The target is a DUF3572 domain-containing protein.

Target sequence: MQSDRAESIGISALLFLAGDPQRLGRFLTLTGVGPQELRAEARSPHMLAAVLEHLLHDESLLLVFCASDGLPPEDIAPAQRLLAEMAGEIGDPEISA

Starting binder sequence: MKKKRRARELLRELLRRKRRRGRRERREEYQFLDQALDIILEFFYYIINHPGGNAEIAMRIYRFLIKEIRRIFRRFRRQ

Co-folded model of the target and the binder:
């Protein structure tokens, strides 16, 4: 899974939630994310990972998202894992030769 | 309604910025998404705070804008 694809899936998921104010509102409530935080960090790997994690814990909503965006449901968990790794491991290898 | 007309003008301006910059790669896509997210959150906040008929009209404009934003973004993803 490429990082650009994982990012795109995450942004698509955020936009999917935004298409329904109840869905977006529920995400913000359950995660504790404020609107200012969402606006400032909507493209960050940790925010996008949180969006995908939210969908992965709600199978019916996950399947609606995948059907609406033409995405294979099996791609969502790998995308979430890659985004979570990017959020925790960006710039990770300070490996000296 | 004034909100509908302003939404059309904002969308038109976003399209002009895209044309004027010519062919840019992922940087222009991210800038488009940043501006789109600002519009999305502004409408979301408006809808939550304005129950009734004005919210219904704003919701229709909002759904149209989100559908167009998602359609444009999905084209980037299909490469």
């Amino acid at each position: 899974m490429q990082s650009d694809r994982a990012e795109s899936i995450g942004i698509s998921a955020l936009l999917f939630l935004a298409g329904d104010p109840q869905r977006l509102g529920r995400f913000l409530t359950l995660t504790g994310v404020g609107p200012q935080e969402l606006r400032a960090e909507a493209r960050s790997p940790h925010m996008l990972a949180a969006v995908l994690e939210h969908l992965l814990h709600d199978e019916s909503l996950l399947l609606v998202f995948c059907a609406s965006d033409g995405l294979p449901p099996e791609d969502i968990a790998p995308a979430q894992r890659l985004l979570a790794e990017m959020a925790g491991e960006i710039g990770d290898p300070e490996i000296s030769a | 309604m004034k909100k509908k007309r302003r939404a059309r003008e904002l969308l038109r301006e976003l399209l002009r910025r895209k044309r004027r910059r010519g062919r840019r790669e992922r940087r222009e896509e991210y800038q488009f998404l940043d501006q789109a997210l600002d519009i999305i959150l502004e409408f979301f906040y408006y809808i939550i705070n304005h129950p009734g008929g004005n919210a219904e009209i704003a919701m229709r404009i909002y759904r149209f804008l989100i559908k167009e934003i998602r359609r444009i973004f999905r084209r980037f993803r299909r490469q």

All structures and binding outcomes described here are computed predictions, not measurements.

## Candidate 1

Q: The starting design is the first reference, the best so far. What happens on mutating Tyr62 to Lys in its second helix?

A: Binding is predicted to weaken greatly. Tyr62 rests against target Ala18 and Pro21 and hydrogen-bonds to the Ala18 backbone. The mutant cannot be placed reliably, but a charge may be ill suited to this largely nonpolar spot.

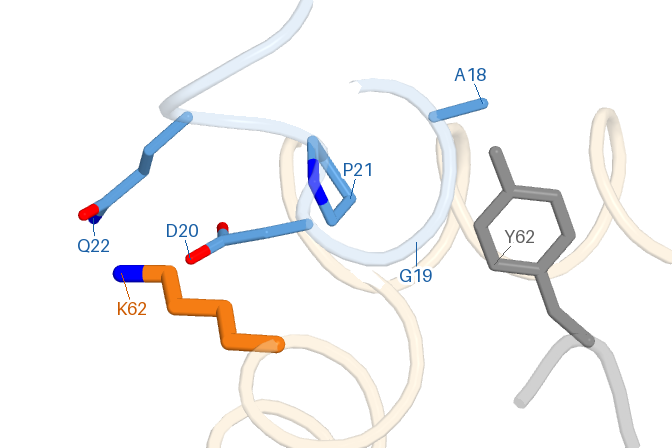
Tyr62 to Lys, overlaid on the earlier pose, with the old side chain gray, the new one orange and target residues, including Ala18 and Pro21, blue. Dashes in these pictures mark polar contacts in a single prediction; the description keeps to bonds found in a majority of the models.

## Candidate 2

Q: What about Tyr62 to Gln instead?

A: This is predicted to be tolerated, and the reference stays. Gln62 loses the ring's packing but keeps the hydrogen bond to target Ala18, while binder Arg77 gains a salt bridge with target Glu7. A neutral hydrogen-bonding side chain seems sufficient here.

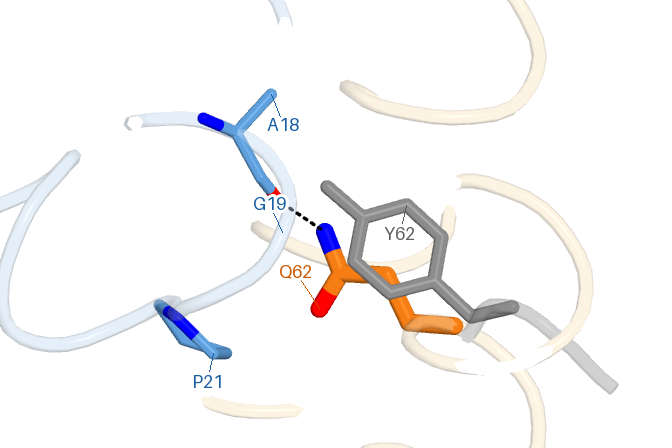
Tyr62 to Gln, with target Ala18, Gly19 and Pro21.

## Candidate 3

Q: How do Lys2 to Glu and Arg20 to Ala in the first helix fare with Arg70 to Gln in the second?

A: Predicted binding is essentially unchanged, and none is kept. Binder positions 2 and 20 make no lasting target contact. Arg70 lies against target Leu15 and Phe16, hydrogen-bonds to Ser68 and pairs with Asp69. Gln70 engages only Leu15, through packing and a backbone hydrogen bond, so the salt bridge appears dispensable.

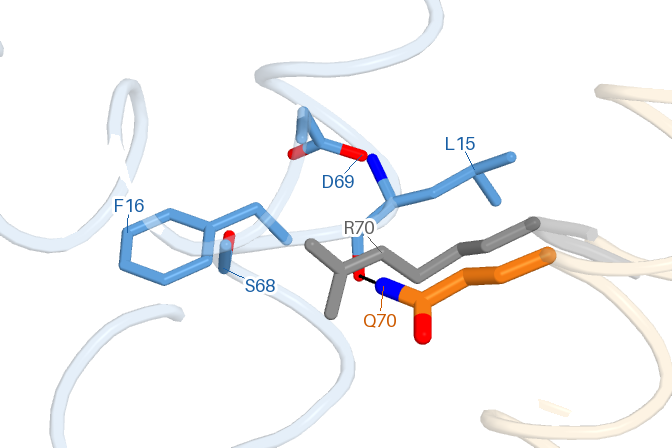
Arg70 to Gln, with target Leu15, Phe16, Ser68 and Asp69.

## Candidate 4

Q: What follows from Arg70 to Met, Arg74 to Glu and Arg77 to Ile, all in the second helix?

A: The set is predicted to be severely damaging. It removes Arg70's polar bonds, Arg74's contact with target Asp69, and Arg77's hold on target Ser8 and Ser12. No dependable pose emerges. Losing these arginines together may cost too much polar contact, but no single mutation can be blamed.

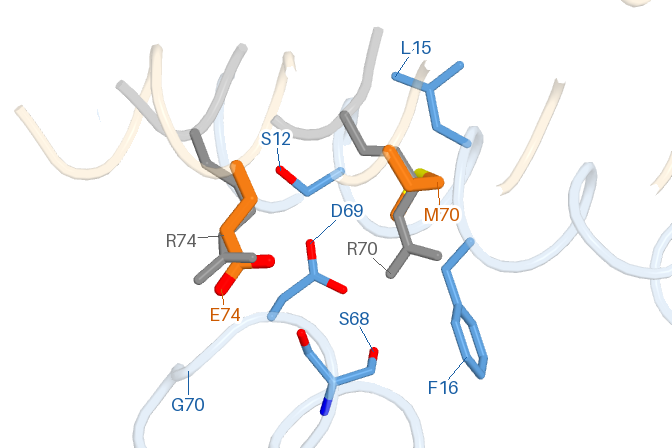
Arg70 to Met and Arg74 to Glu, with target Leu15, Phe16, Ser68 and Asp69.

## Candidate 5

Q: What does Arg74 to Glu do alone?

A: It is predicted to be tolerated, without displacing the reference. Glu74 puts a negative charge near target Asp69, where arginine used to pack. The expected repulsion apparently matters little, so this mutation alone does not explain candidate 4.

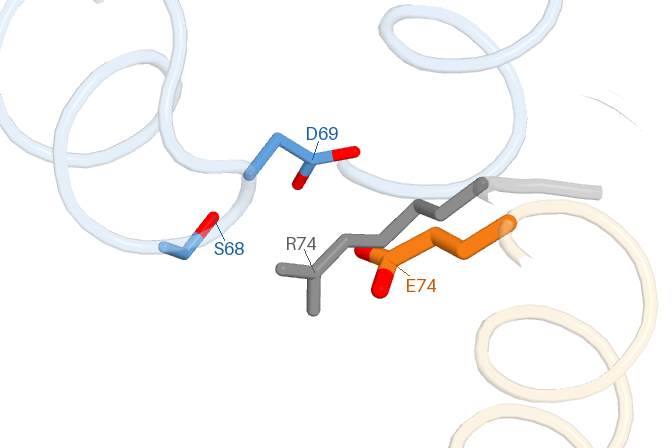
Arg74 to Glu, with target Ser68 and Asp69.

## Candidate 6

Q: How does the binder respond to Phe73 to Gln in the second helix?

A: Predicted binding holds level, so Phe73 stays. Its ring touches target Ile11, whereas glutamine touches Ile11 and Leu15 and hydrogen-bonds to Ser12. Binder Tyr30, Leu33 and Arg74 also gain contacts, which may help offset the lost ring.

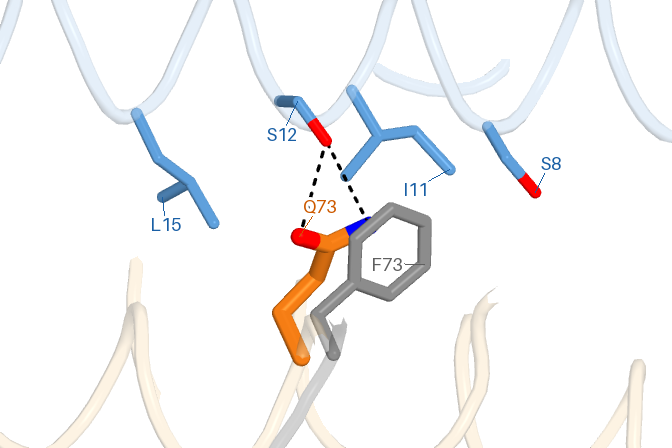
Phe73 to Gln, with target Ser8, Ile11, Ser12 and Leu15.

## Candidate 7

Q: What is the effect of Leu37 to Ile in the first helix?

A: It is predicted to strengthen binding greatly, and this candidate becomes the reference. Both side chains sit against target Ala42. Elsewhere, binder Tyr30 gains packing with target Glu7, binder Phe73 reaches target Ser12, and binder Arg77 hydrogen-bonds to the backbone of target Asp4. Isoleucine branches closer to the backbone than leucine, which may seat the helices better, though the local contact does not explain so large a gain.

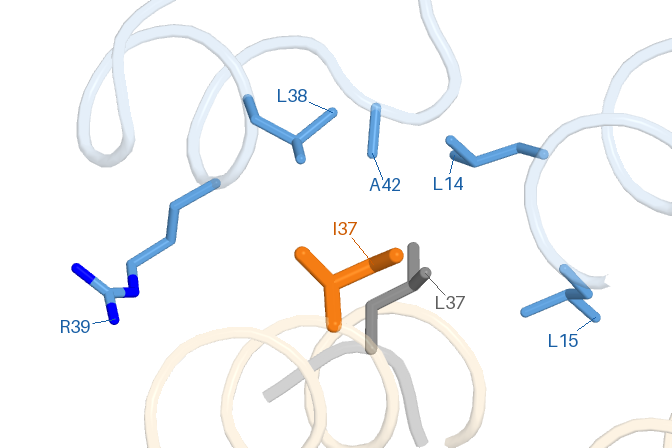
Leu37 to Ile, with target Leu14, Leu15, Leu38 and Ala42.

## Candidate 8

Q: With Ile37 in place, what does Ile72 to Val in the second helix do?

A: The mutation is predicted to be neutral and is not kept. Neither side chain steadily touches the target, so trimming a carbon probably leaves the interface undisturbed.

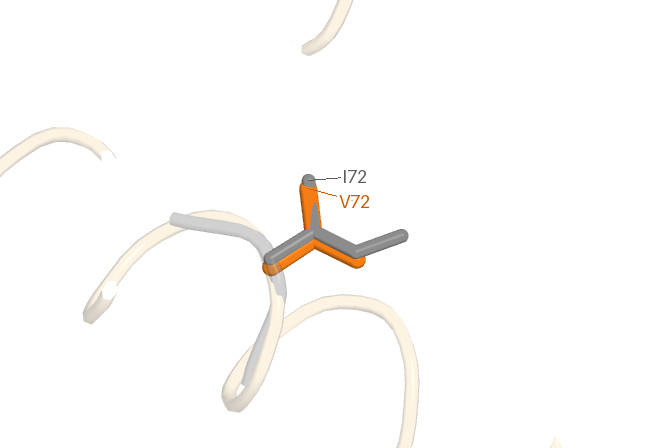
Ile72 to Val, with no target residue near enough to draw.

## Candidate 9

Q: How does Arg70 to Gln fare on its own?

A: It is predicted to be tolerated, and the reference keeps Arg70. Glutamine gives up target Phe16, Ser68 and Asp69 but still leans on Leu15. As in candidate 3, arginine's longer reach seems to add little.

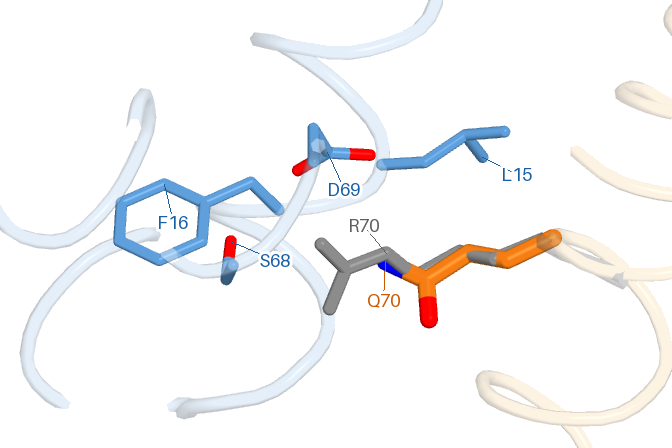
Arg70 to Gln, with target Leu15, Phe16, Ser68 and Asp69.

## Candidate 10

Q: What if Tyr30 to Glu and Asp38 to Ser in the first helix join Arg77 to Leu in the second?

A: Together they are predicted to weaken binding and are dropped. Glu30 still touches target Arg43 but loses tyrosine's packing and hydrogen bond with Glu7. Ser38 only grazes target Arg39, ending a salt bridge. Leu77 keeps packing against target Ser8 but loses polar bonds to Asp4, Glu7 and Ser8. Binder Leu41 also parts from target Pro35. The lost charge pairs, or a new acid near target Glu7, could be responsible.

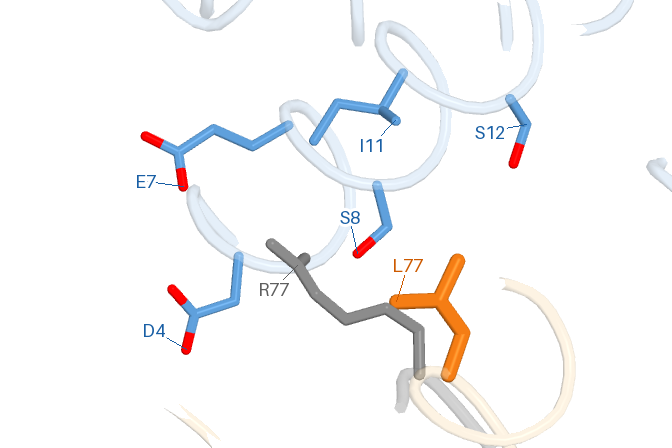
Arg77 to Leu, with target Asp4, Glu7 and Ser8.

## Candidate 11

Q: What comes of Asp34 to Trp and Leu41 to Tyr in the first helix, plus Gln79 to Trp at the binder's end?

A: A large loss of binding is predicted. In the reference, Asp34 forms a salt bridge with target Arg43, Leu41 nestles among target Pro35, Leu38 and Arg39, and Gln79 has no steady partner. The mutant has no reliable pose, so crowding by the rings and the missing salt bridge are only possible causes.

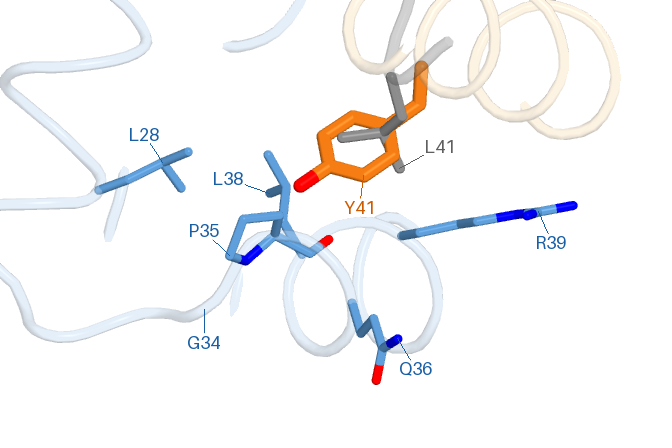
Leu41 to Tyr, with target Pro35, Leu38 and Arg39.

## Candidate 12

Q: How about Leu33 to Asp and Ile40 to Met in the first helix, with Arg74 to Lys in the second?

A: This combination is predicted to be highly damaging. Leu33 normally covers target Ile11 and Arg43, Ile40 meets target Ala18, and Arg74 pairs with target Asp69. The new contacts are uncertain. Since position 74 earlier accepted even a charge reversal, suspicion falls on the charged Asp33 or the longer Met40 at formerly hydrophobic positions.

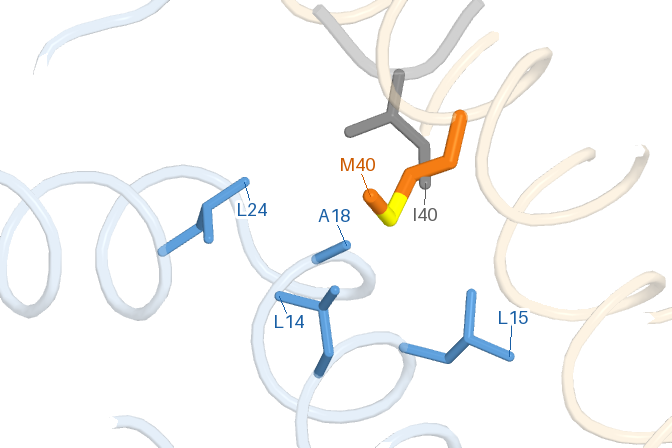
Ile40 to Met, with target Leu14, Leu15, Ala18 and Leu24.

## Candidate 13

Q: What results from Arg26 to Glu and Ile40 to Val in the first helix, with Arg70 to His in the second?

A: Predicted binding weakens sharply. Arg26 forms salt bridges with target Asp4 and Glu7, while Glu26, plausibly repelled, has no steady contact. The shorter Val40 scarcely reaches target Ala18. His70 touches target Leu15 and hydrogen-bonds to Asp69 but loses Phe16 and Ser68. Binder Tyr30 and Leu41 also lose target Glu7 and Pro35, respectively. The mutations' individual shares are unknown.

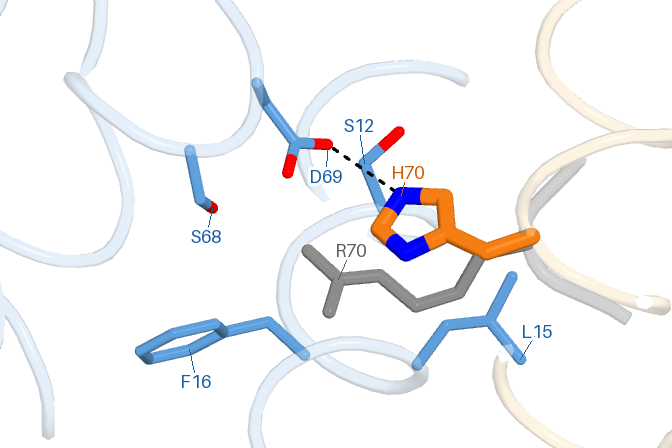
Arg70 to His, with target Leu15, Phe16, Ser68 and Asp69.

## Candidate 14

Q: What happens with Tyr30 to Gln in the first helix, and Phe73 to Trp and Arg77 to Leu in the second?

A: The set is predicted to be advantageous, and all three join Ile37 in the new reference. Trp73 keeps phenylalanine's packing on target Ile11, Ser12 and Leu15, extends to Ser8 and hydrogen-bonds to Ser12. Gln30 retains target Arg43 but loses Glu7, and Leu77 retains only packing against target Ser8. Tryptophan's broad ring and NH group may suit this partly polar patch enough to outweigh those losses, although it is never tested alone.

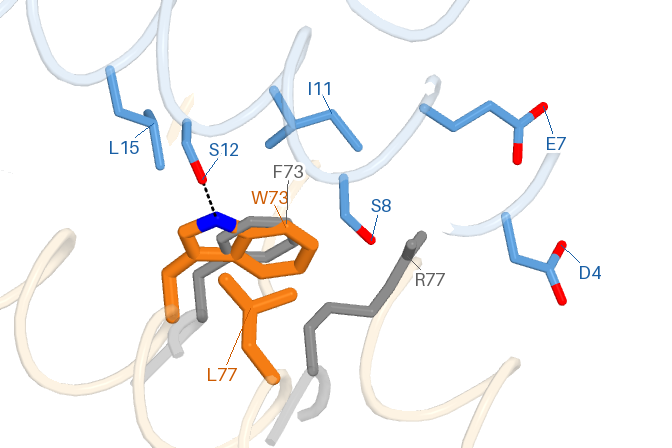
Phe73 to Trp and Arg77 to Leu, with target Ser8, Ile11, Ser12 and Leu15.

## Candidate 15

Q: What does Tyr45 to Glu do in the first helix?

A: It is predicted to weaken binding, so Tyr45 stays. Tyrosine lies against target Pro35, which glutamate hardly reaches. Aromatic rings pack well on proline, and a flexible, charged side chain is probably a poor substitute.

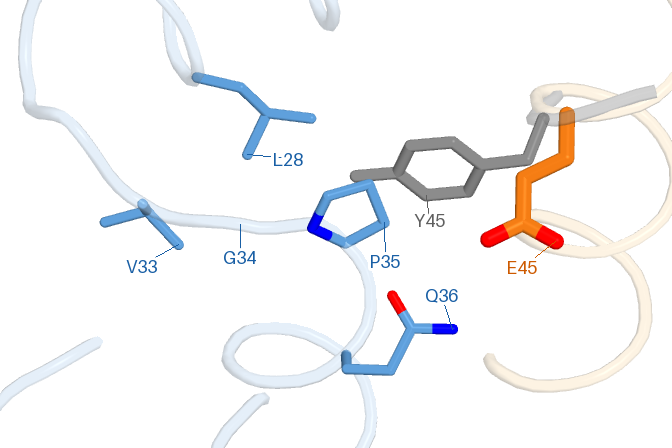
Tyr45 to Glu, with target Val33, Gly34 and Pro35.

## Candidate 16

Q: And the neighbouring mutation, Phe44 to Trp?

A: This is predicted to be damaging and is not kept. Phe44 fits against target Pro21, Leu24, Gly25 and Leu28. Trp44 keeps these, adds Pro35 and hydrogen-bonds to the Pro21 backbone, but binder Trp73 loses its packing on target Ser12. The larger ring may shift the binder, so more local contact need not mean a better overall fit.

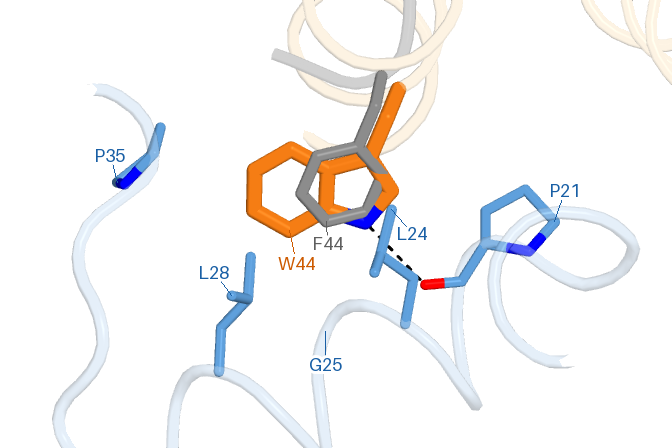
Phe44 to Trp, with target Pro21, Leu24, Gly25, Leu28 and Pro35.

## Candidate 17

Q: What is the effect of Arg20 to Ala alone, in the first helix?

A: It is predicted to be tolerated, leaving the reference as it is. Neither residue has a lasting contact with the target, which probably explains the indifference.

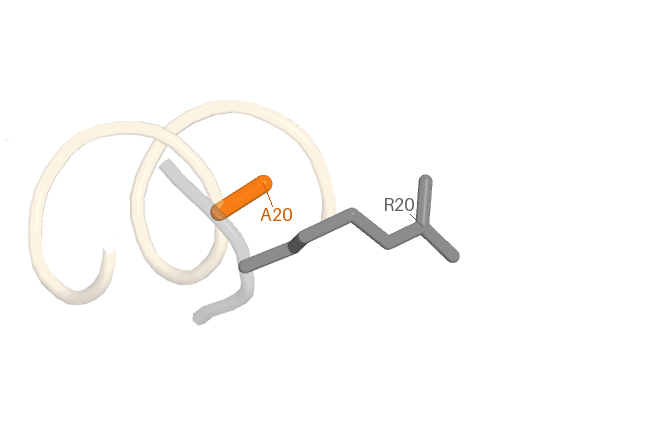
Arg20 to Ala, with no target residue near enough to draw.

## The final design

The best design is candidate 14, which carries Tyr30 to Gln, Leu37 to Ile, Phe73 to Trp and Arg77 to Leu. It is predicted to bind far better than the start, with a confidently modelled interface.

Final binder sequence: MKKKRRARELLRELLRRKRRRGRRERREEQQFLDQAIDIILEFFYYIINHPGGNAEIAMRIYRFLIKEIRRIWRRFLRQ

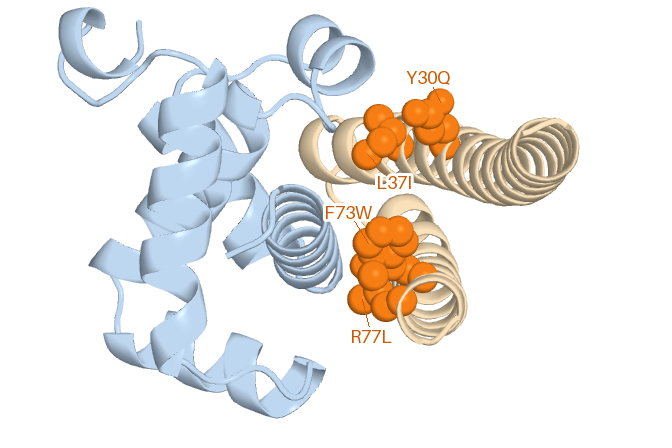
The final complex, with the target pale blue, the binder pale orange and side chains that differ from the start as orange spheres.

## What this target wants from a binder

The predictions favor a closely fitted hydrophobic face across two helices. On the first, the clearest preferences are isoleucine at 37 against target Ala42, phenylalanine at 44 against target Pro21, Leu24, Gly25 and Leu28, and tyrosine at 45 against target Pro35. Binder Leu33, Ile40 and Leu41 complete this face, while Arg26, Asp34 and Asp38 pair with target Asp4, Arg43 and Arg39, respectively. These six seem worth keeping, though they are only changed in combinations.

On the second helix, the predictions favor Trp73 over target Ser8, Ile11, Ser12 and Leu15, at least alongside binder Gln30 and Leu77. Position 62 suits a neutral side chain, tyrosine or glutamine, that hydrogen-bonds to the backbone of target Ala18. Binder Met59, Ile66 and Ile69 add packing but are untested. There is more freedom at 70, which accepts glutamine, at 74, which accepts glutamate, and at 2, 20 and 72, which lack steady target contact.

The predictions argue against lysine at 62, glutamate at 45 and tryptophan at 44. They also disfavor replacing the arginines at 70, 74 and 77 together with nonpolar or acidic residues, and combinations that add charge or bulk to the hydrophobic face or break the first helix's salt bridges.